The target is a (2Fe-2S) ferredoxin from Sphingomonas: MPSITYIQQDGVAVSADALPLMTLMETALMGGVDGIIGTCGGICSCATCHVWIDPAWADRLEAPNAEEAEMIEGLVHRQPTSRLGCQVALNEALDGLIVRVPPAE

The starting binder is a 116-residue nanobody: EVQLVESGGGLVQAGGSLRLFCAASGFTSSPKYTAWLRQAPGKRREWVALIRSESLIYYADSVKDRFTISRDNAKNTVSLQMNSLKPEDTAIYFCARLYGSEYFLWGQGTQVTVSS

The predicted pose of the binder on its target:
Amino acid sequence: MPSITYIQQDGVAVSADALPLMTLMETALMGGVDGIIGTCGGICSCATCHVWIDPAWADRLEAPNAEEAEMIEGLVHRQPTSRLGCQVALNEALDGLIVRVPPAE
Amino acid sequence: EVQLVESGGGLVQAGGSLRLFCAASGFTSSPKYTAWLRQAPGKRREWVALIRSESLIYYADSVKDRFTISRDNAKNTVSLQMNSLKPEDTAIYFCARLYGSEYFLWGQGTQVTVSS
Repeated sequence: MPSITYIQQDGVAVSADALPLMTLMETALMGGVDGIIGTCGGICSCATCHVWIDPAWADRLEAPNAEEAEMIEGLVHRQPTSRLGCQVALNEALDGLIVRVPPAE
Repeated sequence: EVQLVESGGGLVQAGGSLRLFCAASGFTSSPKYTAWLRQAPGKRREWVALIRSESLIYYADSVKDRFTISRDNAKNTVSLQMNSLKPEDTAIYFCARLYGSEYFLWGQGTQVTVSS
């Protein structure tokens, strides 16, 4: 099962194992990661699951679809590596993935 | 609104057993998975067990071979049988319903206390 590392705003790293077909948001919530909330349950109608993908990993993910990209454009803390965690499905190819939790919007 | 309700917690001596139950309150759609999570005082929330179907069940290493998750289709409930309990199993246990990109719901939790 892939292991994901979330670097929180306070610098504390939290590692969580992703179960099959879980998203980055779900894995964070099950692992108790601070700053990833998922208020809208992952239906892509709010940005409470915003993460920055570590640059070493950014090219290994599928590009955001148009809906996700549009949501990201509205984020104050958006970066070139921004993703919505509810839209990132995890698999074994992403074992070791590192993401950072942005400041609250 | 849909709520998940956990029950079956209590005080038990080390080596003992408890069975937790998770039921949906109100109307519900069928979940893709049901999970048990736990949080001890001062610690991060951690997952314990997850069931997608009777053939797709996952356990955290710390509870493997001691806990059994199961589903009762007739009652639309999910349960967690906890055997050989240890003091480090002391926590509030939460039932969560997980949908990929659609829904994420939790209950209020049920306290499990294991005395040595």

The site centers on a target helix bearing Met25, Glu26, Leu29 and Met30, flanked by loop residues Leu19 to Met22 and Gly38 to Gly42. At the start, binder Ala35, Leu37 and Trp47 gather around target Met30, while CDR2 rests on target Leu19, Pro20 and Leu21. Numbering is sequential along each chain and follows no antibody scheme.

All structures and effects on binding described here are computed predictions, with no laboratory measurement behind them. Each trial mutates the incumbent, the best design so far.

## Trial 1: position 52

Tyrosine goes in place of Arg52, a CDR2 residue lying against target Leu21. Predicted binding is improved, and the variant becomes the incumbent. Tyr52 keeps that contact, rests on target Pro20 and hydrogen-bonds to its backbone. Binder Tyr33 also gains contacts with target Met22, Glu26 and Met30. An aromatic ring probably suits this nonpolar loop better than a charged side chain.

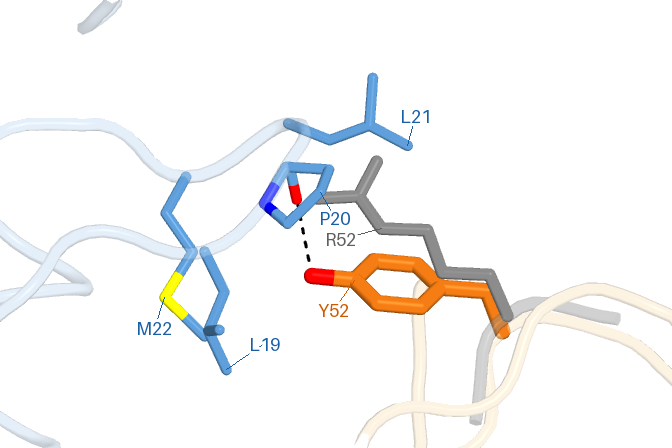
Tyrosine (orange) in place of Arg52 (gray), with target Leu19, Pro20, Leu21 and Met22 in blue. Here and below, any dashes link polar atoms that lie close in one sampled model; the description keeps to bonds found in a majority of the models.

## Trial 2: positions 58 and 103

The mutations are arginine in place of Tyr58 in CDR2 and alanine in place of Tyr103 in CDR3. These tyrosines touch target Pro20 and Gly41, respectively. Predicted binding is greatly reduced, so the incumbent stays. No reliable pose emerges. Lost ring packing may be responsible, but the two effects cannot be separated.

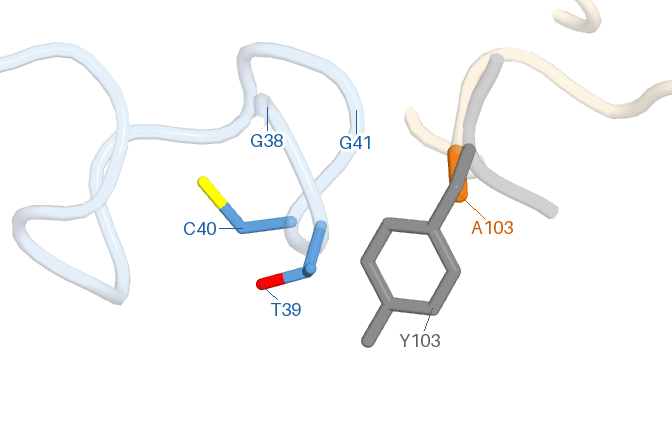
Alanine in place of Tyr103, beside target Gly38 to Gly41.

## Trial 3: positions 33 and 35

CDR1 receives glutamate in place of Tyr33 and tyrosine in place of Ala35. Both old residues touch target Met30, and Tyr33 also meets target Met22 and hydrogen-bonds to target Glu26. The pair is computed to be strongly unfavorable and is dropped. The binder's placement is uncertain; repulsion from target Glu26 and crowding at target Met30 are both plausible.

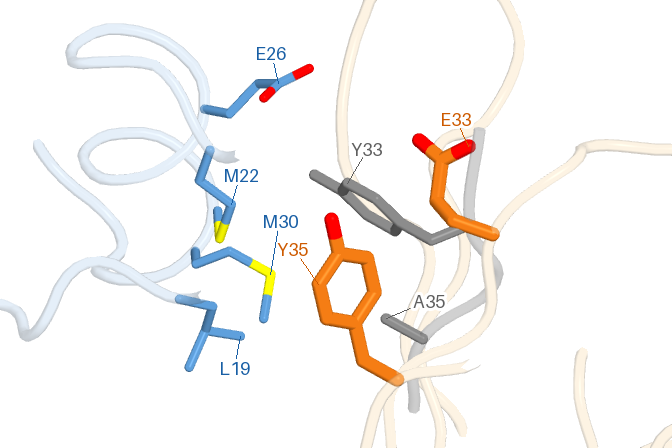
Glutamate in place of Tyr33 and tyrosine in place of Ala35, with target Met22, Glu26 and Met30.

## Trial 4: position 35

Phenylalanine in place of Ala35 enlarges a side chain that touches target Met30. This reduces predicted binding, and alanine stays. There is no dependable pose to inspect, but the space beside the methionine may be too small for a ring.

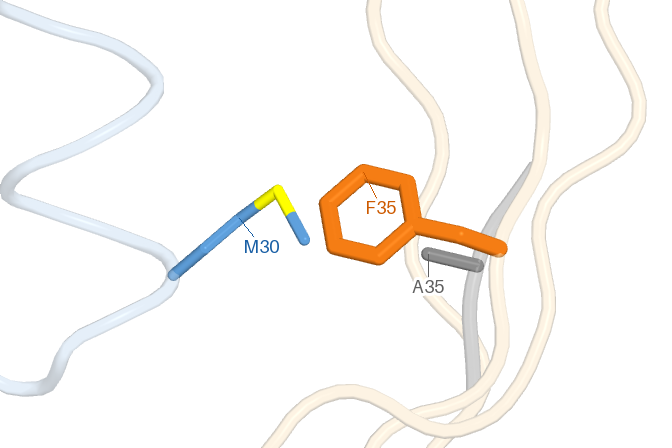
Phenylalanine in place of Ala35, next to target Met30.

## Trial 5: positions 35, 99 and 103

This trial combines glycine in place of Ala35 with two CDR3 mutations, glutamine in place of Tyr99 and lysine in place of Tyr103. Ala35 touches target Met30, Tyr103 touches target Gly41, and Tyr99 has no consistent partner. Predicted binding is sharply reduced, and none is kept. The complex is not confidently modelled. Removing alanine's methyl group could loosen packing, though any of the mutations may contribute.

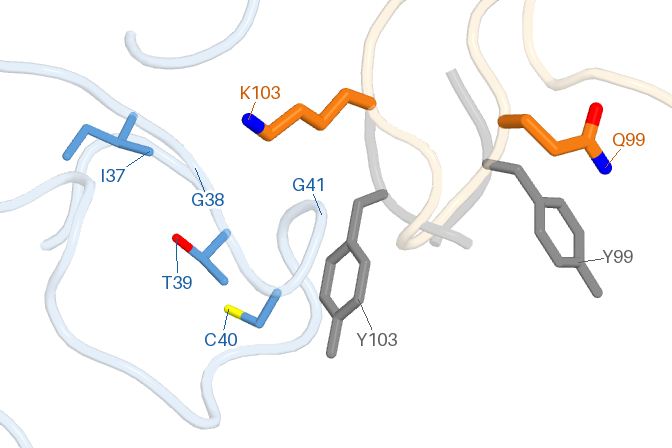
Glutamine in place of Tyr99 and lysine in place of Tyr103, with target Ile37 to Gly41.

## Trial 6: position 33

Leucine goes in place of Tyr33, which lies against target Met22 and Met30 and hydrogen-bonds to target Glu26. The mutation is computed to be unfavorable, leaving the incumbent in place. Although no clear pose results, leucine cannot form that hydrogen bond, suggesting that the hydroxyl, the flat ring or both matter.

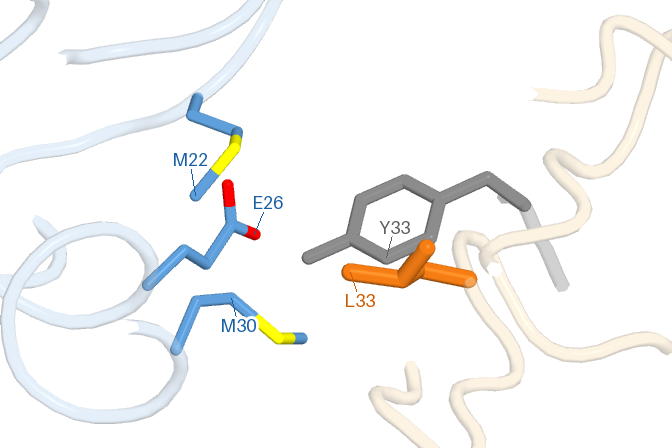
Leucine in place of Tyr33, with target Met22, Glu26 and Met30.

## Trial 7: positions 33, 50 and 100

Leucine in place of Tyr33 returns, alongside phenylalanine in place of both Leu50 in CDR2 and Gly100 in CDR3. Tyr33 engages target Met22, Glu26 and Met30, Leu50 touches target Leu19, and Gly100 makes no lasting contact. A large reduction in predicted binding rules the set out. The pose is unresolved. Losing Tyr33 probably contributes, as it is unfavorable alone, and the added rings may cause crowding.

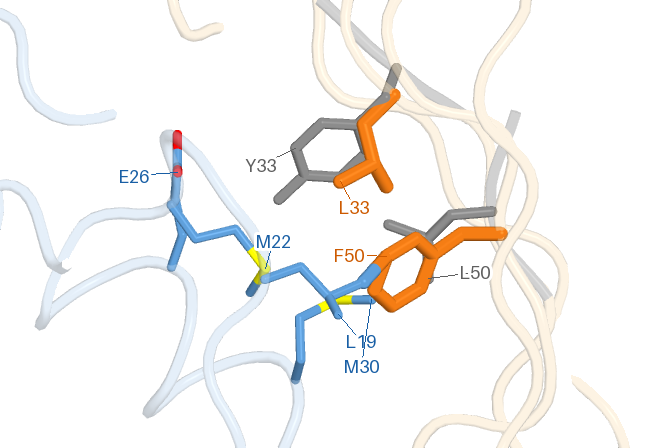
Leucine in place of Tyr33 and phenylalanine in place of Leu50, with target Leu19, Met22, Glu26 and Met30.

## Trial 8: position 99

Phenylalanine in place of Tyr99 removes the hydroxyl from a residue with no regular target contact. Predicted binding is essentially unchanged, and the incumbent keeps tyrosine. Phe99 finds no partner either, which likely explains why the hydroxyl matters little.

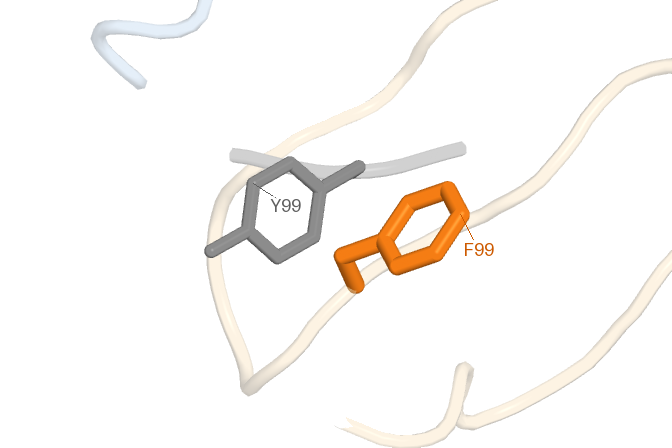
Phenylalanine in place of Tyr99, with no target residue near enough to draw.

## Trial 9: position 50

Lysine goes in place of Leu50, which sits against target Leu19. Predicted binding is greatly reduced, so leucine is retained. No trustworthy pose is available, but burying a charge beside a nonpolar target side chain would probably be costly.

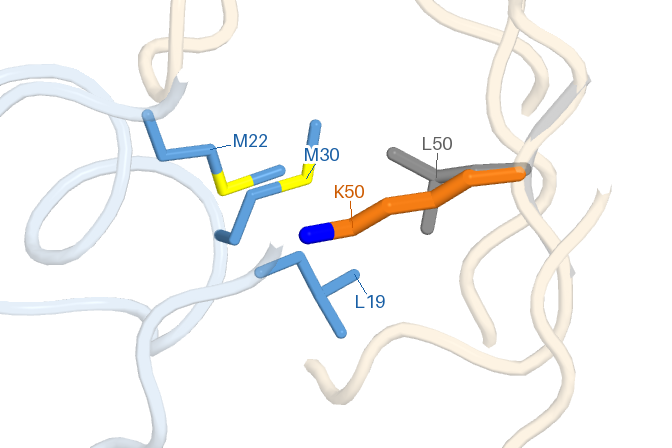
Lysine in place of Leu50, overlaid on the earlier design's pose, with target Leu19, Met22 and Met30.

## Trial 10: positions 98 and 102

CDR3 takes phenylalanine in place of Leu98, which touches target Glu26, and serine in place of Glu102, which has no stable contact. The pair is computed to be favorable and is carried forward.

Phe98 reaches target Met30 as well as Glu26, and Ser102 settles against target Met25 and Cys86. Binder Tyr33 and Phe104 lose touch with target Met30, while Phe104 gains target Gly38. The ring may fill space over the helix, and a small neutral serine may fit where glutamate does not, but neither mutation is tested alone.

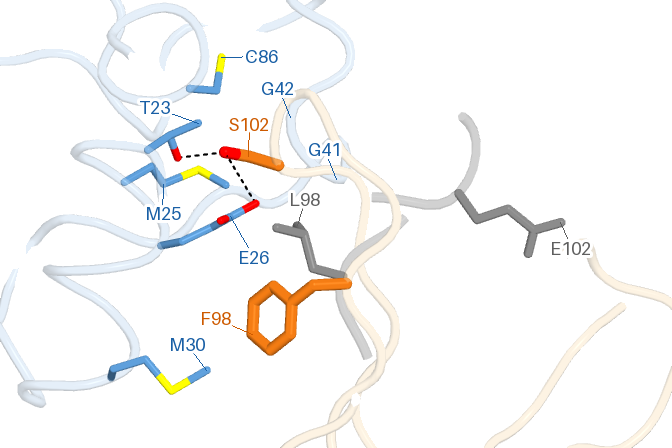
Phenylalanine in place of Leu98 and serine in place of Glu102, with the old binder overlaid on the new pose near target Met25, Glu26, Met30 and Cys86.

## Trial 11: positions 53, 98 and 102

Leucine goes in place of both Ser53 and Phe98, and glycine in place of Ser102. Ser53 in CDR2 has no steady partner, Phe98 touches target Glu26 and Met30, and Ser102 meets target Met25 and Cys86. The combination is computed to be strongly unfavorable and is discarded.

Leu53 stays unengaged, Leu98 reaches only target Glu26, and Gly102 merely grazes target Gly42. Binder Tyr33 also loses its hydrogen bond to target Glu26. Thinner contact along the helix is the likely cause.

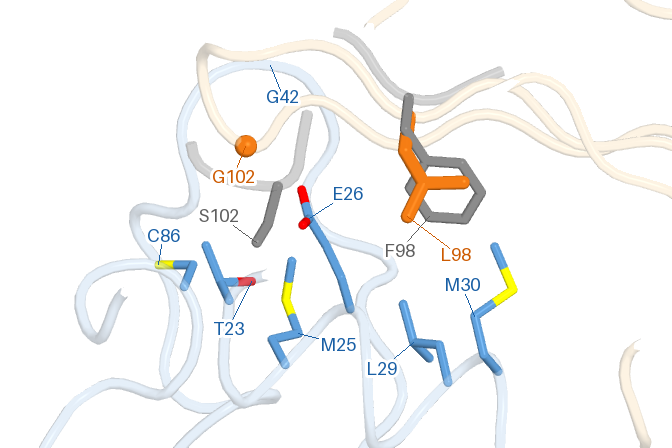
Leucine in place of Phe98 and glycine in place of Ser102, with target Met25, Glu26, Met30, Gly42 and Cys86.

## Trial 12: positions 52, 98 and 103

The variant has glycine in place of Tyr52, tyrosine in place of Phe98 and tryptophan in place of Tyr103. On the target, Tyr52 engages Pro20 and Leu21, Phe98 covers Glu26 and Met30, and Tyr103 touches Gly41. Predicted binding is much reduced, and the incumbent stands. No convincing pose emerges. Removing the Tyr52 side chain is a plausible cause, though the larger CDR3 rings could also interfere.

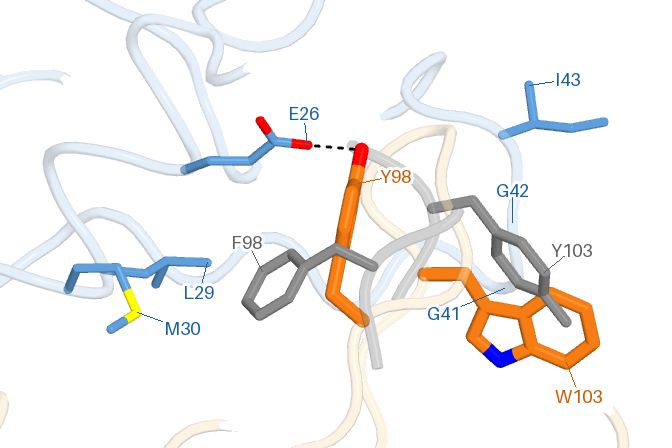
Tyrosine in place of Phe98 and tryptophan in place of Tyr103, with target Glu26, Met30 and Gly41 to Ile43.

## Trial 13: positions 50 and 104

Tyrosine goes in place of Leu50, which touches target Leu19, and histidine in place of CDR3's Phe104, which touches target Met25, Leu29 and Gly38. Predicted binding is about the same, and neither is adopted.

Tyr50 adds target Met22 and a hydrogen bond to the backbone of target Pro20. Binder Leu56 also meets that proline, but Tyr52 lets go of it. His104 loses target Met25 and hydrogen-bonds to the backbone of target Gly38. Gains and losses appear to cancel.

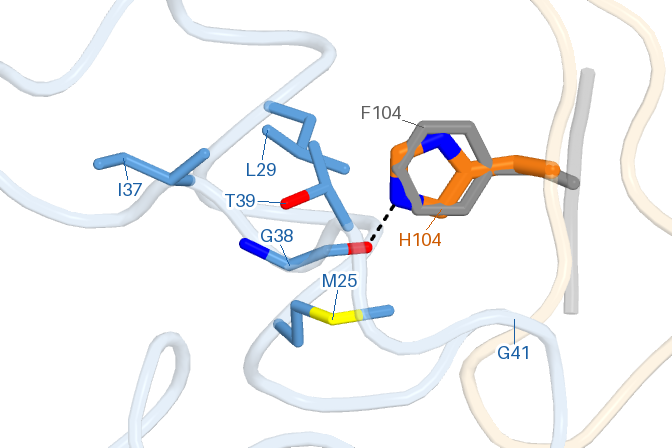
Histidine in place of Phe104, with target Met25, Leu29 and Gly38.

## Trial 14: position 101

Leucine goes in place of Ser101, a CDR3 residue that brushes target Gly42 and Cys86. With predicted binding improved, this becomes the incumbent. Leu101 only skims target Thr23 and Cys86, and binder Tyr103 loses target Gly41, so the contacts do not explain the gain.

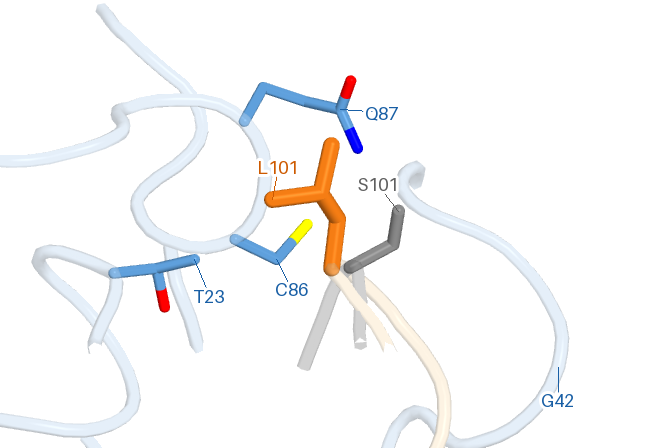
Leucine in place of Ser101, with target Thr23, Gly42, Cys86 and Gln87.

## Trial 15: positions 29, 101 and 104

This trial puts glycine in place of Ser29, aspartate in place of Leu101 and asparagine in place of Phe104. Ser29 in CDR1 has no persistent contact, Leu101 skims target Thr23 and Cys86, and Phe104 rests on target Met25, Leu29 and Gly38. The set is computed to be favorable, and all three are kept.

Gly29 and Asp101 have no steady partners, and Asn104 only grazes target Met25, Leu29, Gly38 and Thr39. However, binder Lys32 gains a salt bridge with target Glu26 and a hydrogen bond to the backbone of target Leu21. The benefit may therefore be indirect, through a shift in CDR1, with no single mutation identifiable as its source.

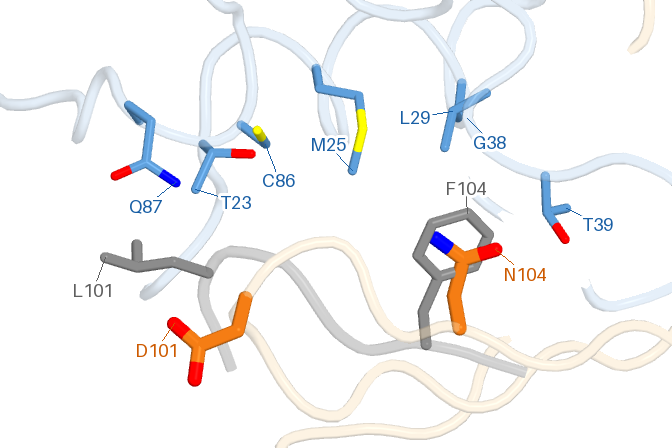
Aspartate in place of Leu101 and asparagine in place of Phe104, with target Thr23, Met25, Leu29, Gly38 and Cys86.

## Trial 16: position 104

Lysine goes in place of Asn104, which lightly touches target Met25, Leu29, Gly38 and Thr39. The result is a large reduction in predicted binding, so asparagine stays. Lys104 rests on target Leu29 alone. Since designs with phenylalanine, histidine or asparagine here hold up, a long, positively charged side chain probably suits this patch poorly.

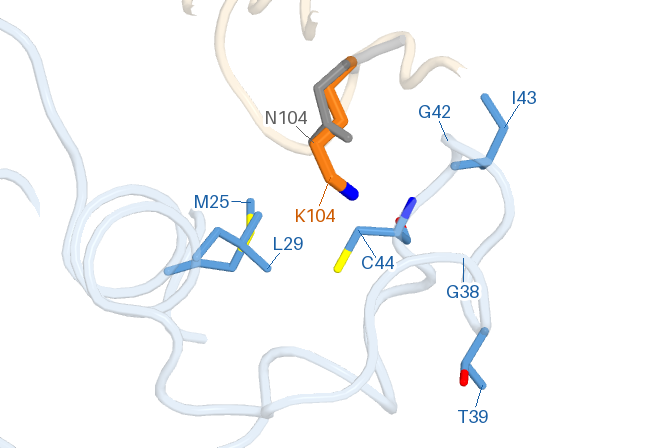
Lysine in place of Asn104, with target Met25, Leu29, Gly38 and Thr39.

## Trial 17: positions 30 and 103

Aspartate goes in place of Ser30 in CDR1 and serine in place of Tyr103. Neither old residue contacts the target consistently in the incumbent. Predicted binding is improved, and both are kept.

Asp30 stays unengaged, and Ser103 just brushes target Gly42. Elsewhere, binder Ser102 gains a hydrogen bond to the backbone of target Cys86, and framework Trp106 meets target Leu29. Removing the ring may let CDR3 settle closer, although Asp30 could contribute too.

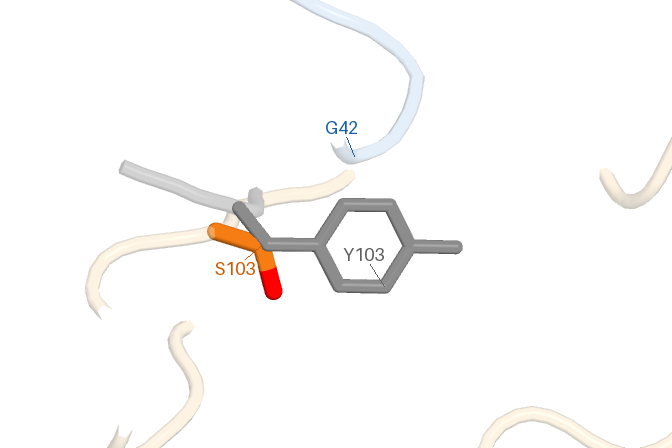
Serine in place of Tyr103, near target Gly42.

## The resulting design

The best design is the one from trial 17, with predicted binding greatly improved over the start: EVQLVESGGGLVQAGGSLRLFCAASGFTGDPKYTAWLRQAPGKRREWVALIYSESLIYYADSVKDRFTISRDNAKNTVSLQMNSLKPEDTAIYFCARFYGDSSNLWGQGTQVTVSS

It carries Gly29, Asp30, Tyr52, Phe98, Asp101, Ser102, Ser103 and Asn104, and its interface is modelled with confidence.

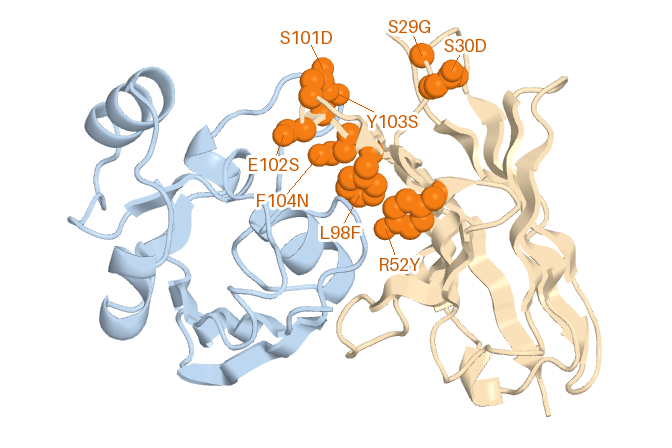
The final complex, with the target pale blue, the binder pale orange and side chains that differ from the start as orange spheres.

## What this target wants from a binder

The predictions favor nonpolar packing around target Met30, supplied by binder Tyr33, Ala35, Leu37, Trp47 and Phe98, together with polar partners for target Glu26, supplied by Tyr33 and Lys32. The target's Leu19 to Met22 loop suits hydrophobic or aromatic side chains, here binder Leu50, Tyr52 and Tyr58. In the framework, Arg44 hydrogen-bonds to target Gln8, and Arg45 and Trp106 engage target Leu29, though none of these is varied.

At binder positions 101 to 104, the best predicted combination is small and polar, with Ser102 bonding to the backbone of target Cys86. These residues arrive in combined mutations, and leucine is also favorable at 101, so individual preferences are less certain.

The predictions argue against lysine at binder positions 50 and 104, a bulky ring at 35 and leucine at 33. Less directly, they also disfavor giving up the rings at 52, 58 and 98.